# Mutational analysis of a nanobody designed against a Pseudomonas chagasin

Target, proteinase inhibitor I42 (chagasin) from Pseudomonas: MINAYRLPLLAGLVLLSACASPSKSLQVQKQSQCPISLQAGQQLILSLPSNPTTGYRWTVQEDAAAVLKALGPEVYSSEEDSDLVGGDGHSTWRFQATEPGEAQLLLTYAQPWDTSTAPADTFDCQIRVR

Starting nanobody (VHH): DVQLQASGGGSVQAGGSLRLSCVASQNILSLIFIGWYRQVPGSQRERVALIIGGATLYAGSVEGRFTISRDNAKNSIYLQMNNLKPEDSAVYYCRAKKDGDYWGQGTQVTVSS

Predicted structure:
């Protein structure tokens, strides 16, 4: 680009950074990435540690349906080449951002038969779609 | 099938308190979660507070001011709302999840400045 920082025209207004398009998908793996910002049409790929041999399951408790559409069921992938016996795999959900707005995505990691004990883990995330 | 009966709404001045009650037709311990949502006209229902597996979750806007509690013997939950603000004005709904998603009728909360 120009070595001069001053644009000639009437471009003293907004700096337009049109060098990169938003990614088709956003990968999220942990709570600290929340809140999540998406554009309408963008996919969210959520991947969380999961070990179903323990009887624990991730359940989608609030699916942010006002702003997200699920693109399929949860998919579990094991760590087949891990040196650690009993190491966690991952559960993955895919969503598509649909409408502008905000909504909450809540997942809990618990034994399905135990409704009286606090979940072992939660993913509680505000989703913003523009 | 879970039936929910909410009550306790009303009008108060800012800084006041209200206590909402919700009675469930089934044992609360058999529910995946139970709690409170609210809706302002023209907006989506938003979470206020949940009891899920004995843990509680709060919306950030009410944390420290609202307290959800339960009485298992009465199959009831409560929402103690303290230091109420005009932006807390909404219809409050009790919600439970088990084999499906169940909502009670709303109870209006109106907070005047």
């Amino acid at each position: 680009m120009i070595n001069a920082y001053r644009l000639p025209l009437l471009a003293g207004l907004v700096l337009l950074s049109a060098c990169a398009s938003p990614s088709k998908s956003l990968q999220v793996q942990k709570q600290s990435q929340c809140p999540i910002s998406l554009q309408a049409g963008q996919q969210l790929i959520l991947s969380l540690p999961s070990n179903p041999t323990t009887g624990y399951r991730w359940t989608v408790q609030e699916d942010a349906a006002a702003v997200l559409k699920a693109l399929g069921p949860e998919v579990y992938s094991s760590e087949e080449d891990s040196d650690l016996v009993g190491g966690d795999g991952h559960s993955t959900w895919r969503f598509q951002a649909t409408e502008p707005g905000e909504a909450q995505l809540l997942l809990t990691y618990a034994q399905p038969w135990d409704t009286s004990t606090a979940p072992a883990d939660t993913f509680d995330c505000q989703i913003r779609v523009r | 099938d879970v039936q929910l009966q909410a009550s306790g709404g009303g009008s108060v001045q800012a800084g006041g308190s209200l206590r909402l009650s919700c009675v469930a037709s089934q044992n609360i311990l058999s529910l995946i979660f139970i709690g409170w949502y609210r809706q302002v006209p023209g907006s989506q229902r938003e979470r206020v507070a949940l009891i899920i597996g004995g843990a509680t979750l709060y919306a950030g806007s009410v944390e420290g001011r609202f307290t959800i509690s339960r009485d298992n013997a009465k199959n009831s939950i409560y929402l103690q709302m303290n230091n109420l603000k005009p932006e807390d004005s909404a219809v409050y709904y009790c919600r439970a999840k088990k084999d499906g998603d169940y909502w009670g009728q709303g109870t209006q909360v109106t907070v005047s400045s």

Residues are numbered sequentially along each chain, not by an antibody scheme. All structures were computed, and every verdict on binding came from a prediction rather than a measurement.

The site comprised target strand residues, including Q61, E62, L106, T108, T122 and D124, and an adjoining loop from Q111 to P119. In the starting model, the binder's CDR1 and CDR2 reached this loop. Binder R47 formed salt bridges with target E62 and D124, while binder Y37 and R95 also engaged E62. The starting design served as the first lead.

## 1. G54S and D99G

This pair gave a predicted gain and became the current lead. In CDR2, G54 had only grazed target S116. Serine made a backbone-to-backbone hydrogen bond with S116, rested against T117 and bonded to the backbone of A118, which binder G53 released. Position 99, in CDR3, had no stable target contact before or after. S54 was thus the likelier contributor, although neither mutation was tested alone.

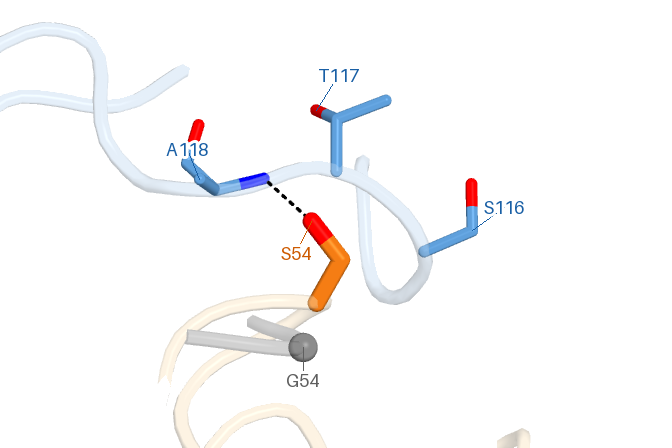
G54S beside target S116, T117 and A118, with the old side chain in gray, the new one in orange and target residues in blue. Only one of the repeated predictions is pictured each time, with dashes for its possible hydrogen bonds; a bond that most other predictions lack is treated as absent in the text.

## 2. G53E

The modelled interaction got weaker with G53E. This CDR2 glycine had skimmed target T115, S116 and T117, whereas glutamate leaned on T115 without forming a salt bridge. An unpaired negative charge near target D114 may have been the cost.

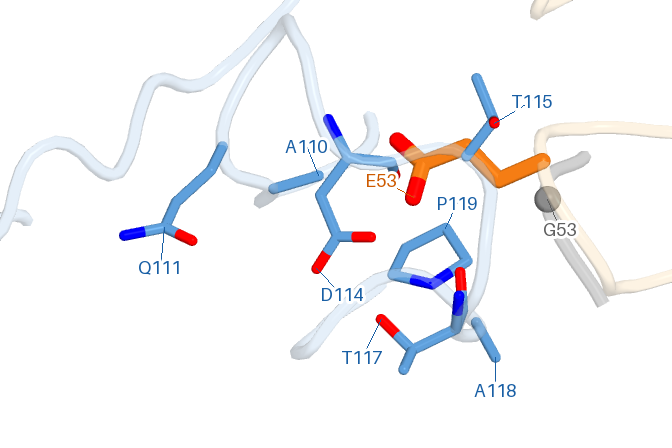
G53E with target A110, D114, T115 and P119 among the surrounding residues.

## 3. L50T

L50T was inferior by the score. The CDR2 leucine had lightly contacted target E62 and L106. Threonine kept only the marginal contact with E62, and binder F33 now met L106. The shorter, more polar side chain probably filled this partly hydrophobic space less well.

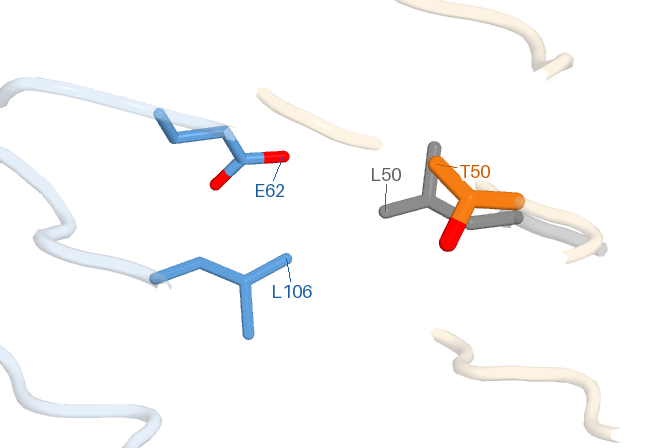
L50T near target E62 and L106.

## 4. S54N

S54N was predicted to impair binding severely. Serine's contacts with target S116, T117 and A118 shrank to a glancing approach to A118. Binder L29 and A55 also lost their loop contacts, and K97 its hydrogen bond to target V60. Asparagine may have been too large to sit so close to the loop backbone.

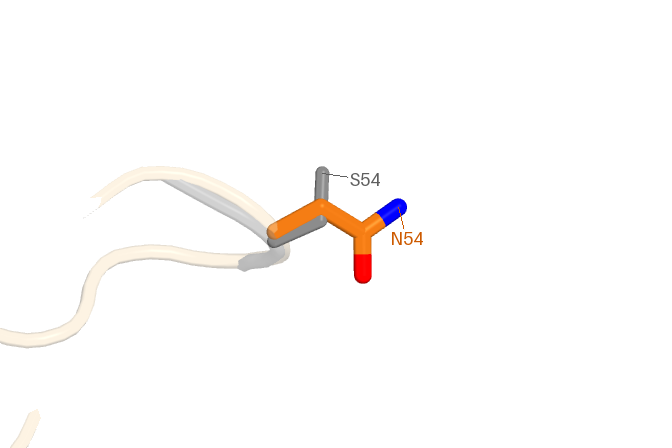
S54N, with the old binder overlaid on the new pose and no target residue close enough to draw.

## 5. L29F and G53S

The calculation rated this mutant level with the current lead, and it was not adopted. In CDR1, F29 lost the backbone hydrogen bond that L29 had made to target T115. S53 lay against T115 and bonded to the backbone of target D114. The changes may have offset each other, or both may have mattered little.

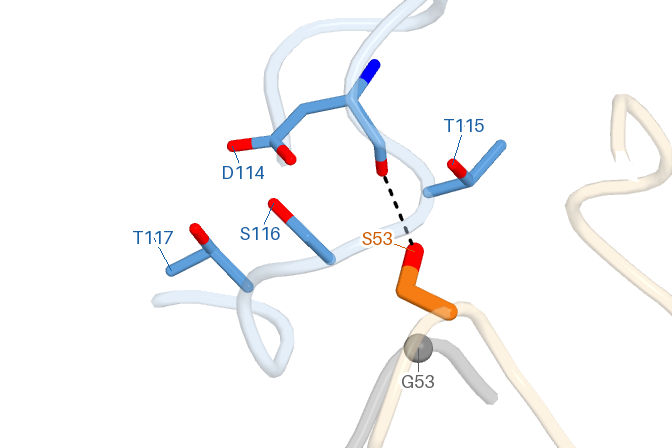
G53S beside target D114, T115, S116 and T117.

## 6. L50N and G53F

Together, L50N and G53F produced a large predicted loss. N50, like leucine, made only faint contact with target E62 and L106, while F53 spread across target A110, D114, T115 and P119. Binder R47 lost its salt bridge to E62, and L29 its bond to T115. The earlier L50T result cast suspicion on a polar residue at 50, but the two effects were not separated.

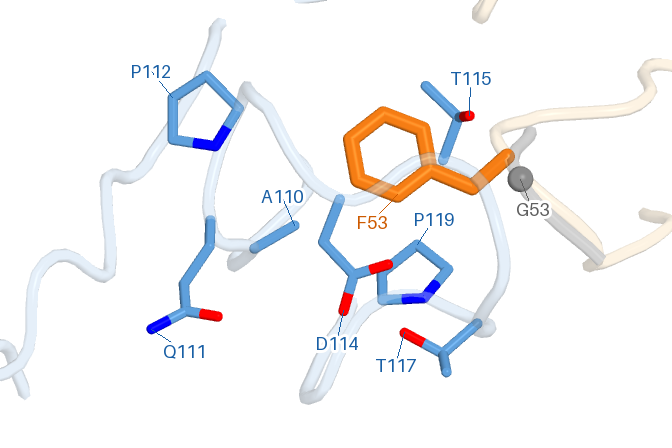
G53F with nearby target residues, including A110, D114, T115 and P119.

## 7. S54W

S54W was strongly disfavored by the calculation. Tryptophan kept none of serine's contacts with target S116 through A118, and binder L29, A55 and K97 lost the same interactions as with asparagine. This shared pattern suggested that larger side chains at 54 displaced the binder from the loop.

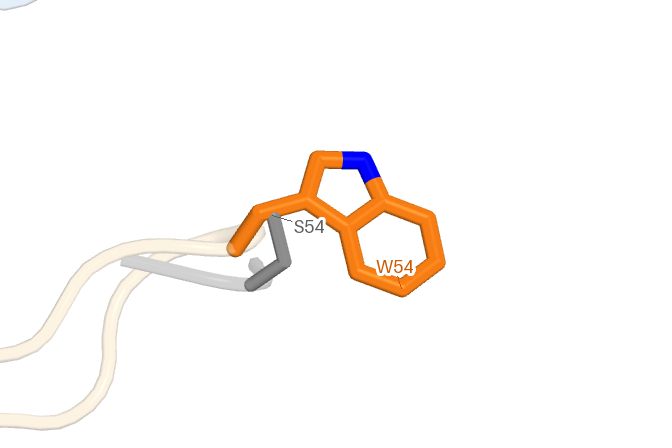
S54W, with the old binder superimposed on the new pose and no target residue within drawing range.

## 8. L31P and L50F

The modelled interaction became much weaker with L31P and L50F. L31, in CDR1, had brushed target T115, and L50 had lain near E62 and L106. The mutant could not be placed reliably on the target, so its contacts offered no explanation. Proline might have distorted CDR1, or phenylalanine crowded the strands.

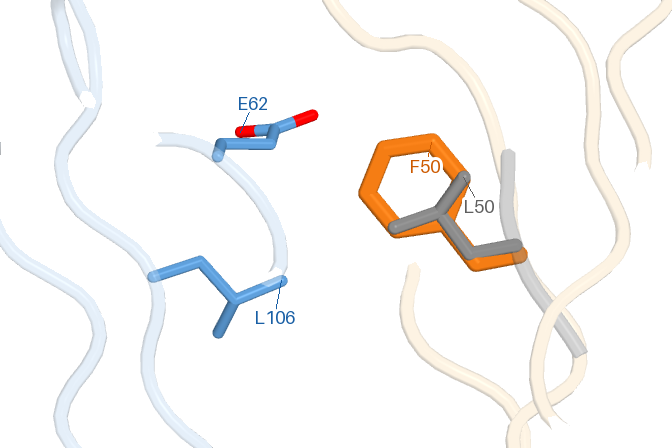
L50F near target E62 and L106.

## 9. G53Y

G53Y was predicted to improve binding and was carried forward as the current lead. Where glycine had scarcely reached the loop, tyrosine covered target A110, D114, T115 and P119. Binder F33 gained contact with target E62, and I52 and K97 made new contacts with Q61, although L29, I52 and A55 each lost a loop contact.

The ring probably helped by burying loop surface. Phenylalanine had reached the same residues in mutant 6, further implicating L50N in that loss.

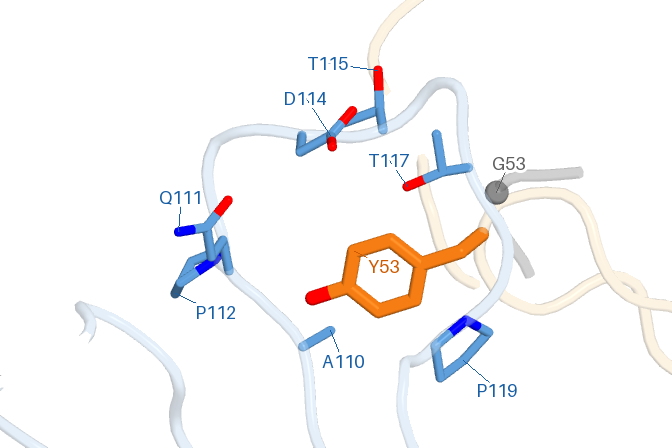
G53Y among target residues including A110, D114, T115 and P119.

## 10. I32V and I52Q

A large predicted loss followed from I32V and I52Q. In CDR1, the shorter valine loosened the contact with target T115. In CDR2, I52 had lain against target Q61 and T108, whereas glutamine hydrogen-bonded to T108 and left Q61. Binder K97 also lost its bond to the Q61 backbone, though R95 gained one. The new polar contacts may not have repaid the loss of hydrophobic packing.

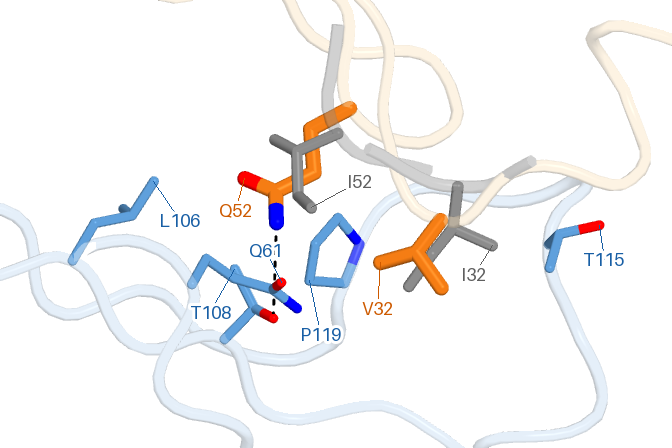
I52Q and I32V with target Q61, L106, T108, T115 and P119.

## 11. R95H

The calculation disfavored R95H. In the current lead, this CDR3 arginine only grazed target Q61 and E62, and histidine made no lasting contact. Binder Q44 lost contact with target A66, and K97 its bond to the Q61 backbone. A long, positive side chain near E62 may have helped even without a persistent salt bridge.

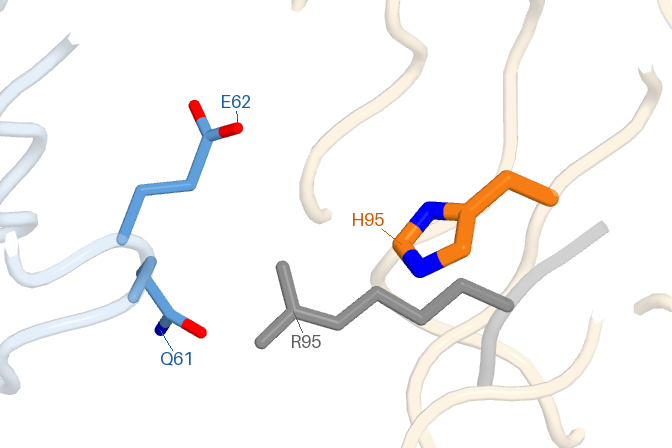
R95H near target Q61 and E62.

## 12. Y53H and L57F

This mutant was superior by the score and replaced the current lead. H53 kept tyrosine's contacts with target A110 and P119, traded T115 for P112 and hydrogen-bonded to the backbone of D114. Its own backbone bonded to that of target A118. Further along CDR2, F57 retained leucine's contact with target L106 and extended to T122.

Binder L29 regained its bond to T115 and L50 settled against E62, while I52 left T108. Added loop hydrogen bonds and wider coverage of the strands were both plausible causes.

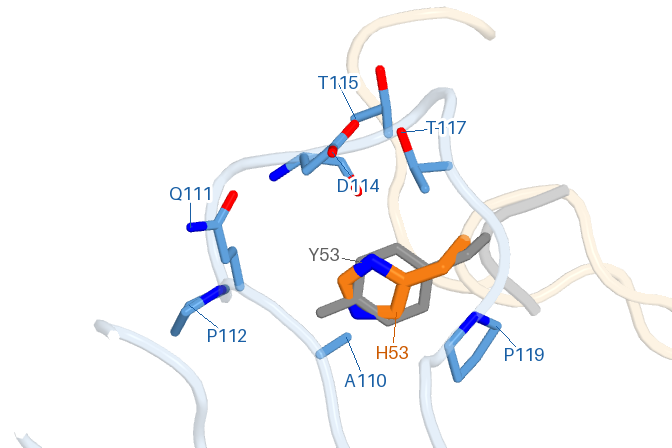
Y53H with the target loop, including P112, D114 and P119, and neighboring A110.

## 13. L29I

L29I left predicted binding essentially unchanged and was not kept. The backbone hydrogen bond to target T115 faded to a slight contact, suggesting that this bond contributed little.

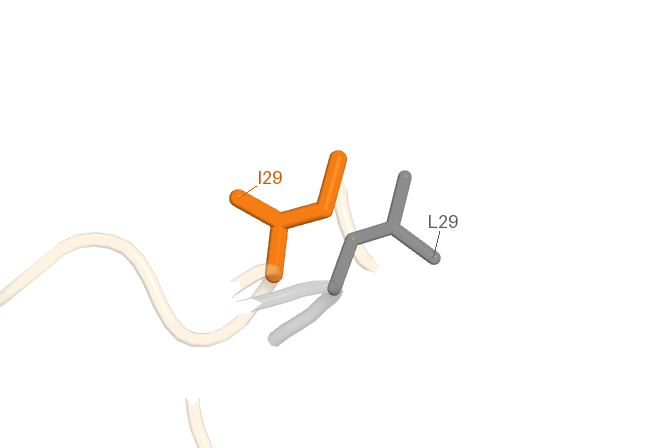
L29I, with no target residue near enough to be shown.

## 14. L29G and L50K

L29G with L50K was far inferior by the score. L29 had bonded to target T115 and L50 had rested on E62, but no dependable binding pose emerged for the mutant. Lysine's potential to pair with E62 brought no evident benefit. Burying its charge, or making CDR1 more flexible with glycine, could have been responsible.

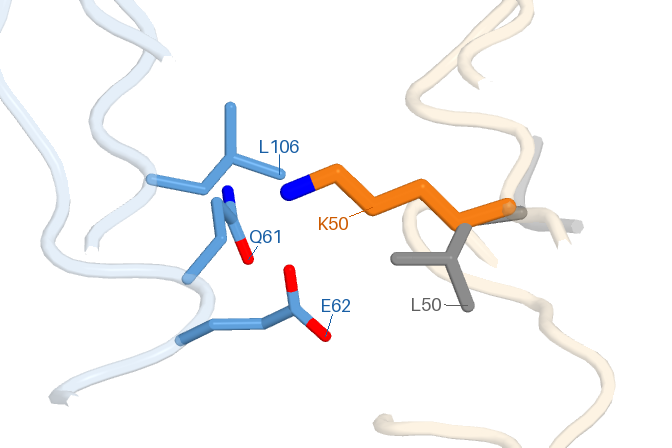
L50K near target Q61, E62 and L106, with the mutant overlaid on the earlier design's pose.

## 15. I32S and S54T

These mutations were neutral by the score, and the current lead stood. S32 kept little of isoleucine's contact with target T115. T54 lost serine's hydrogen bond to S116 but kept the one to the A118 backbone and nestled against S116 and T117. Unlike asparagine or tryptophan, a second small hydroxyl residue appeared to fit here.

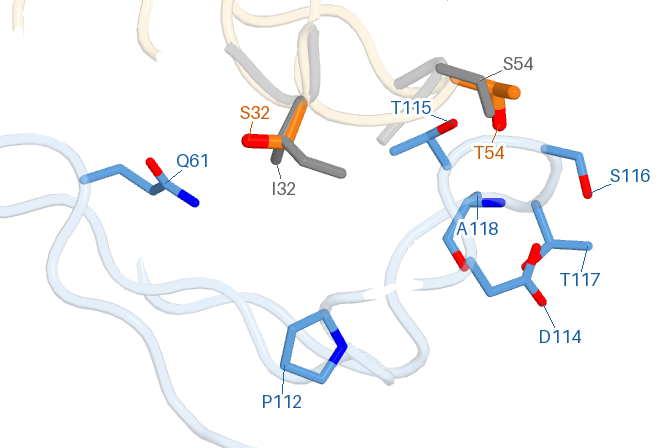
S54T and I32S with target residues including T115, S116, T117 and A118.

## 16. L29T and F57Y

The modelled interaction was about as strong with L29T and F57Y, so neither was retained. T29 lost the backbone bond to target T115. Y57 preserved the ring's contacts with target L106 and T122 and added a hydrogen bond to T122. Such a bond may gain little when it merely replaces bonds to water.

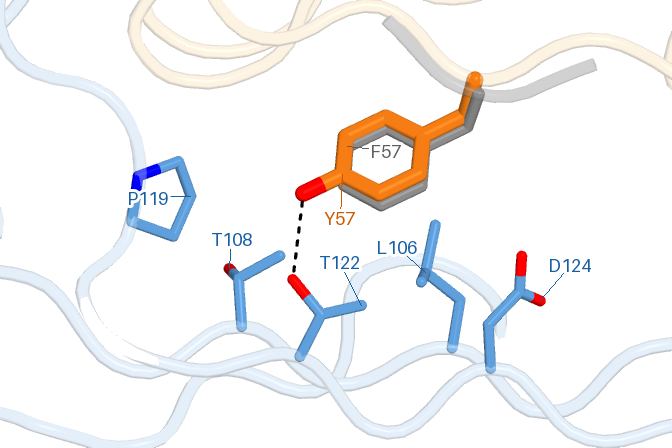
F57Y beside target L106, T108, P119, T122 and D124.

## 17. I52L

I52L caused a large predicted loss. Leucine kept isoleucine's contact with target Q61 and added T108 and P119. However, binder H53 lost target A110 and P112 while gaining T115, and I32 lost T115. Isoleucine's branching near the backbone may have held CDR2 in a shape that leucine could not maintain.

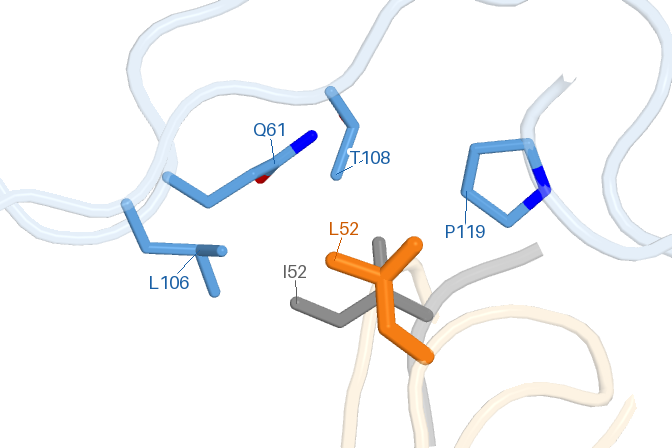
I52L with target Q61, L106, T108 and P119.

## 18. I32P and H53G

The calculation found no clear difference for I32P with H53G, and the current lead was kept. P32 still lay against target T115. Glycine gave up histidine's packing and hydrogen bonds, only skimming T115 through T117, while binder S54 shifted from target S116 to T117 and I52 regained T108. This rearrangement or the proline may have compensated, but H53 was evidently not indispensable.

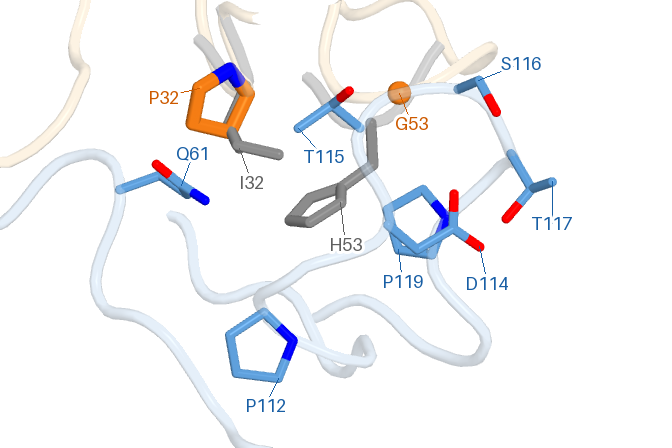
H53G and I32P with target residues including P112, D114, T115 and P119.

## The resulting design

Mutant 12 was the best overall, carrying G53H, G54S, L57F and D99G relative to the start. Its predicted binding was far stronger than that of the starting design, and its interface was modelled with confidence.

Final sequence: DVQLQASGGGSVQAGGSLRLSCVASQNILSLIFIGWYRQVPGSQRERVALIIHSATFYAGSVEGRFTISRDNAKNSIYLQMNNLKPEDSAVYYCRAKKGGDYWGQGTQVTVSS

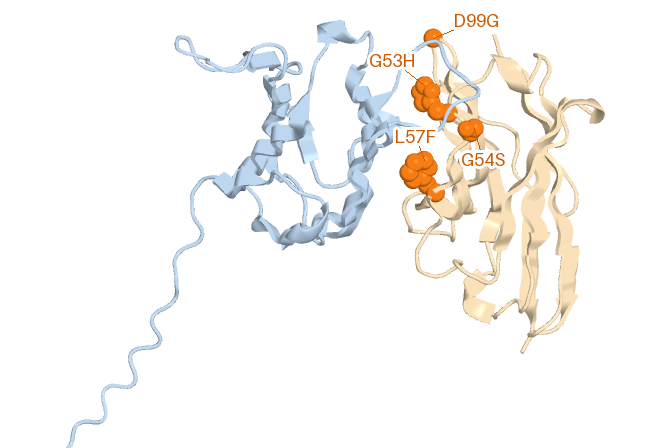
The final complex, with the target in pale blue, the binder in pale orange and side chains that differ from the start as orange spheres.

## What the predictions favored

CDR2 carried much of the modelled interface. Against target S116 through A118, the predictions favored a small hydroxyl residue at binder position 54, either serine or threonine. At 53, tyrosine or histidine suited the surface around target A110 and P119, although only tyrosine's benefit was isolated and glycine was tolerated alongside P32.

Over the target strands, the predictions favored keeping L50 and I52 and accepted phenylalanine or tyrosine at 57, against target L106 and T122. Binder R95 was preferred to histidine near target E62. Binder Y37 and R47 engaged the target's acidic patch, and F33 and K97 met Q61, but these four were never mutated. Binder positions 29 and 32 accepted several replacements.

The mutations to avoid were asparagine or tryptophan at 54, glutamate at 53, histidine at 95 and even the conservative leucine at 52. Every mutant that replaced L50 was also disfavored, though only threonine was tested alone. Added contacts or hydrogen bonds did not by themselves ensure a predicted gain.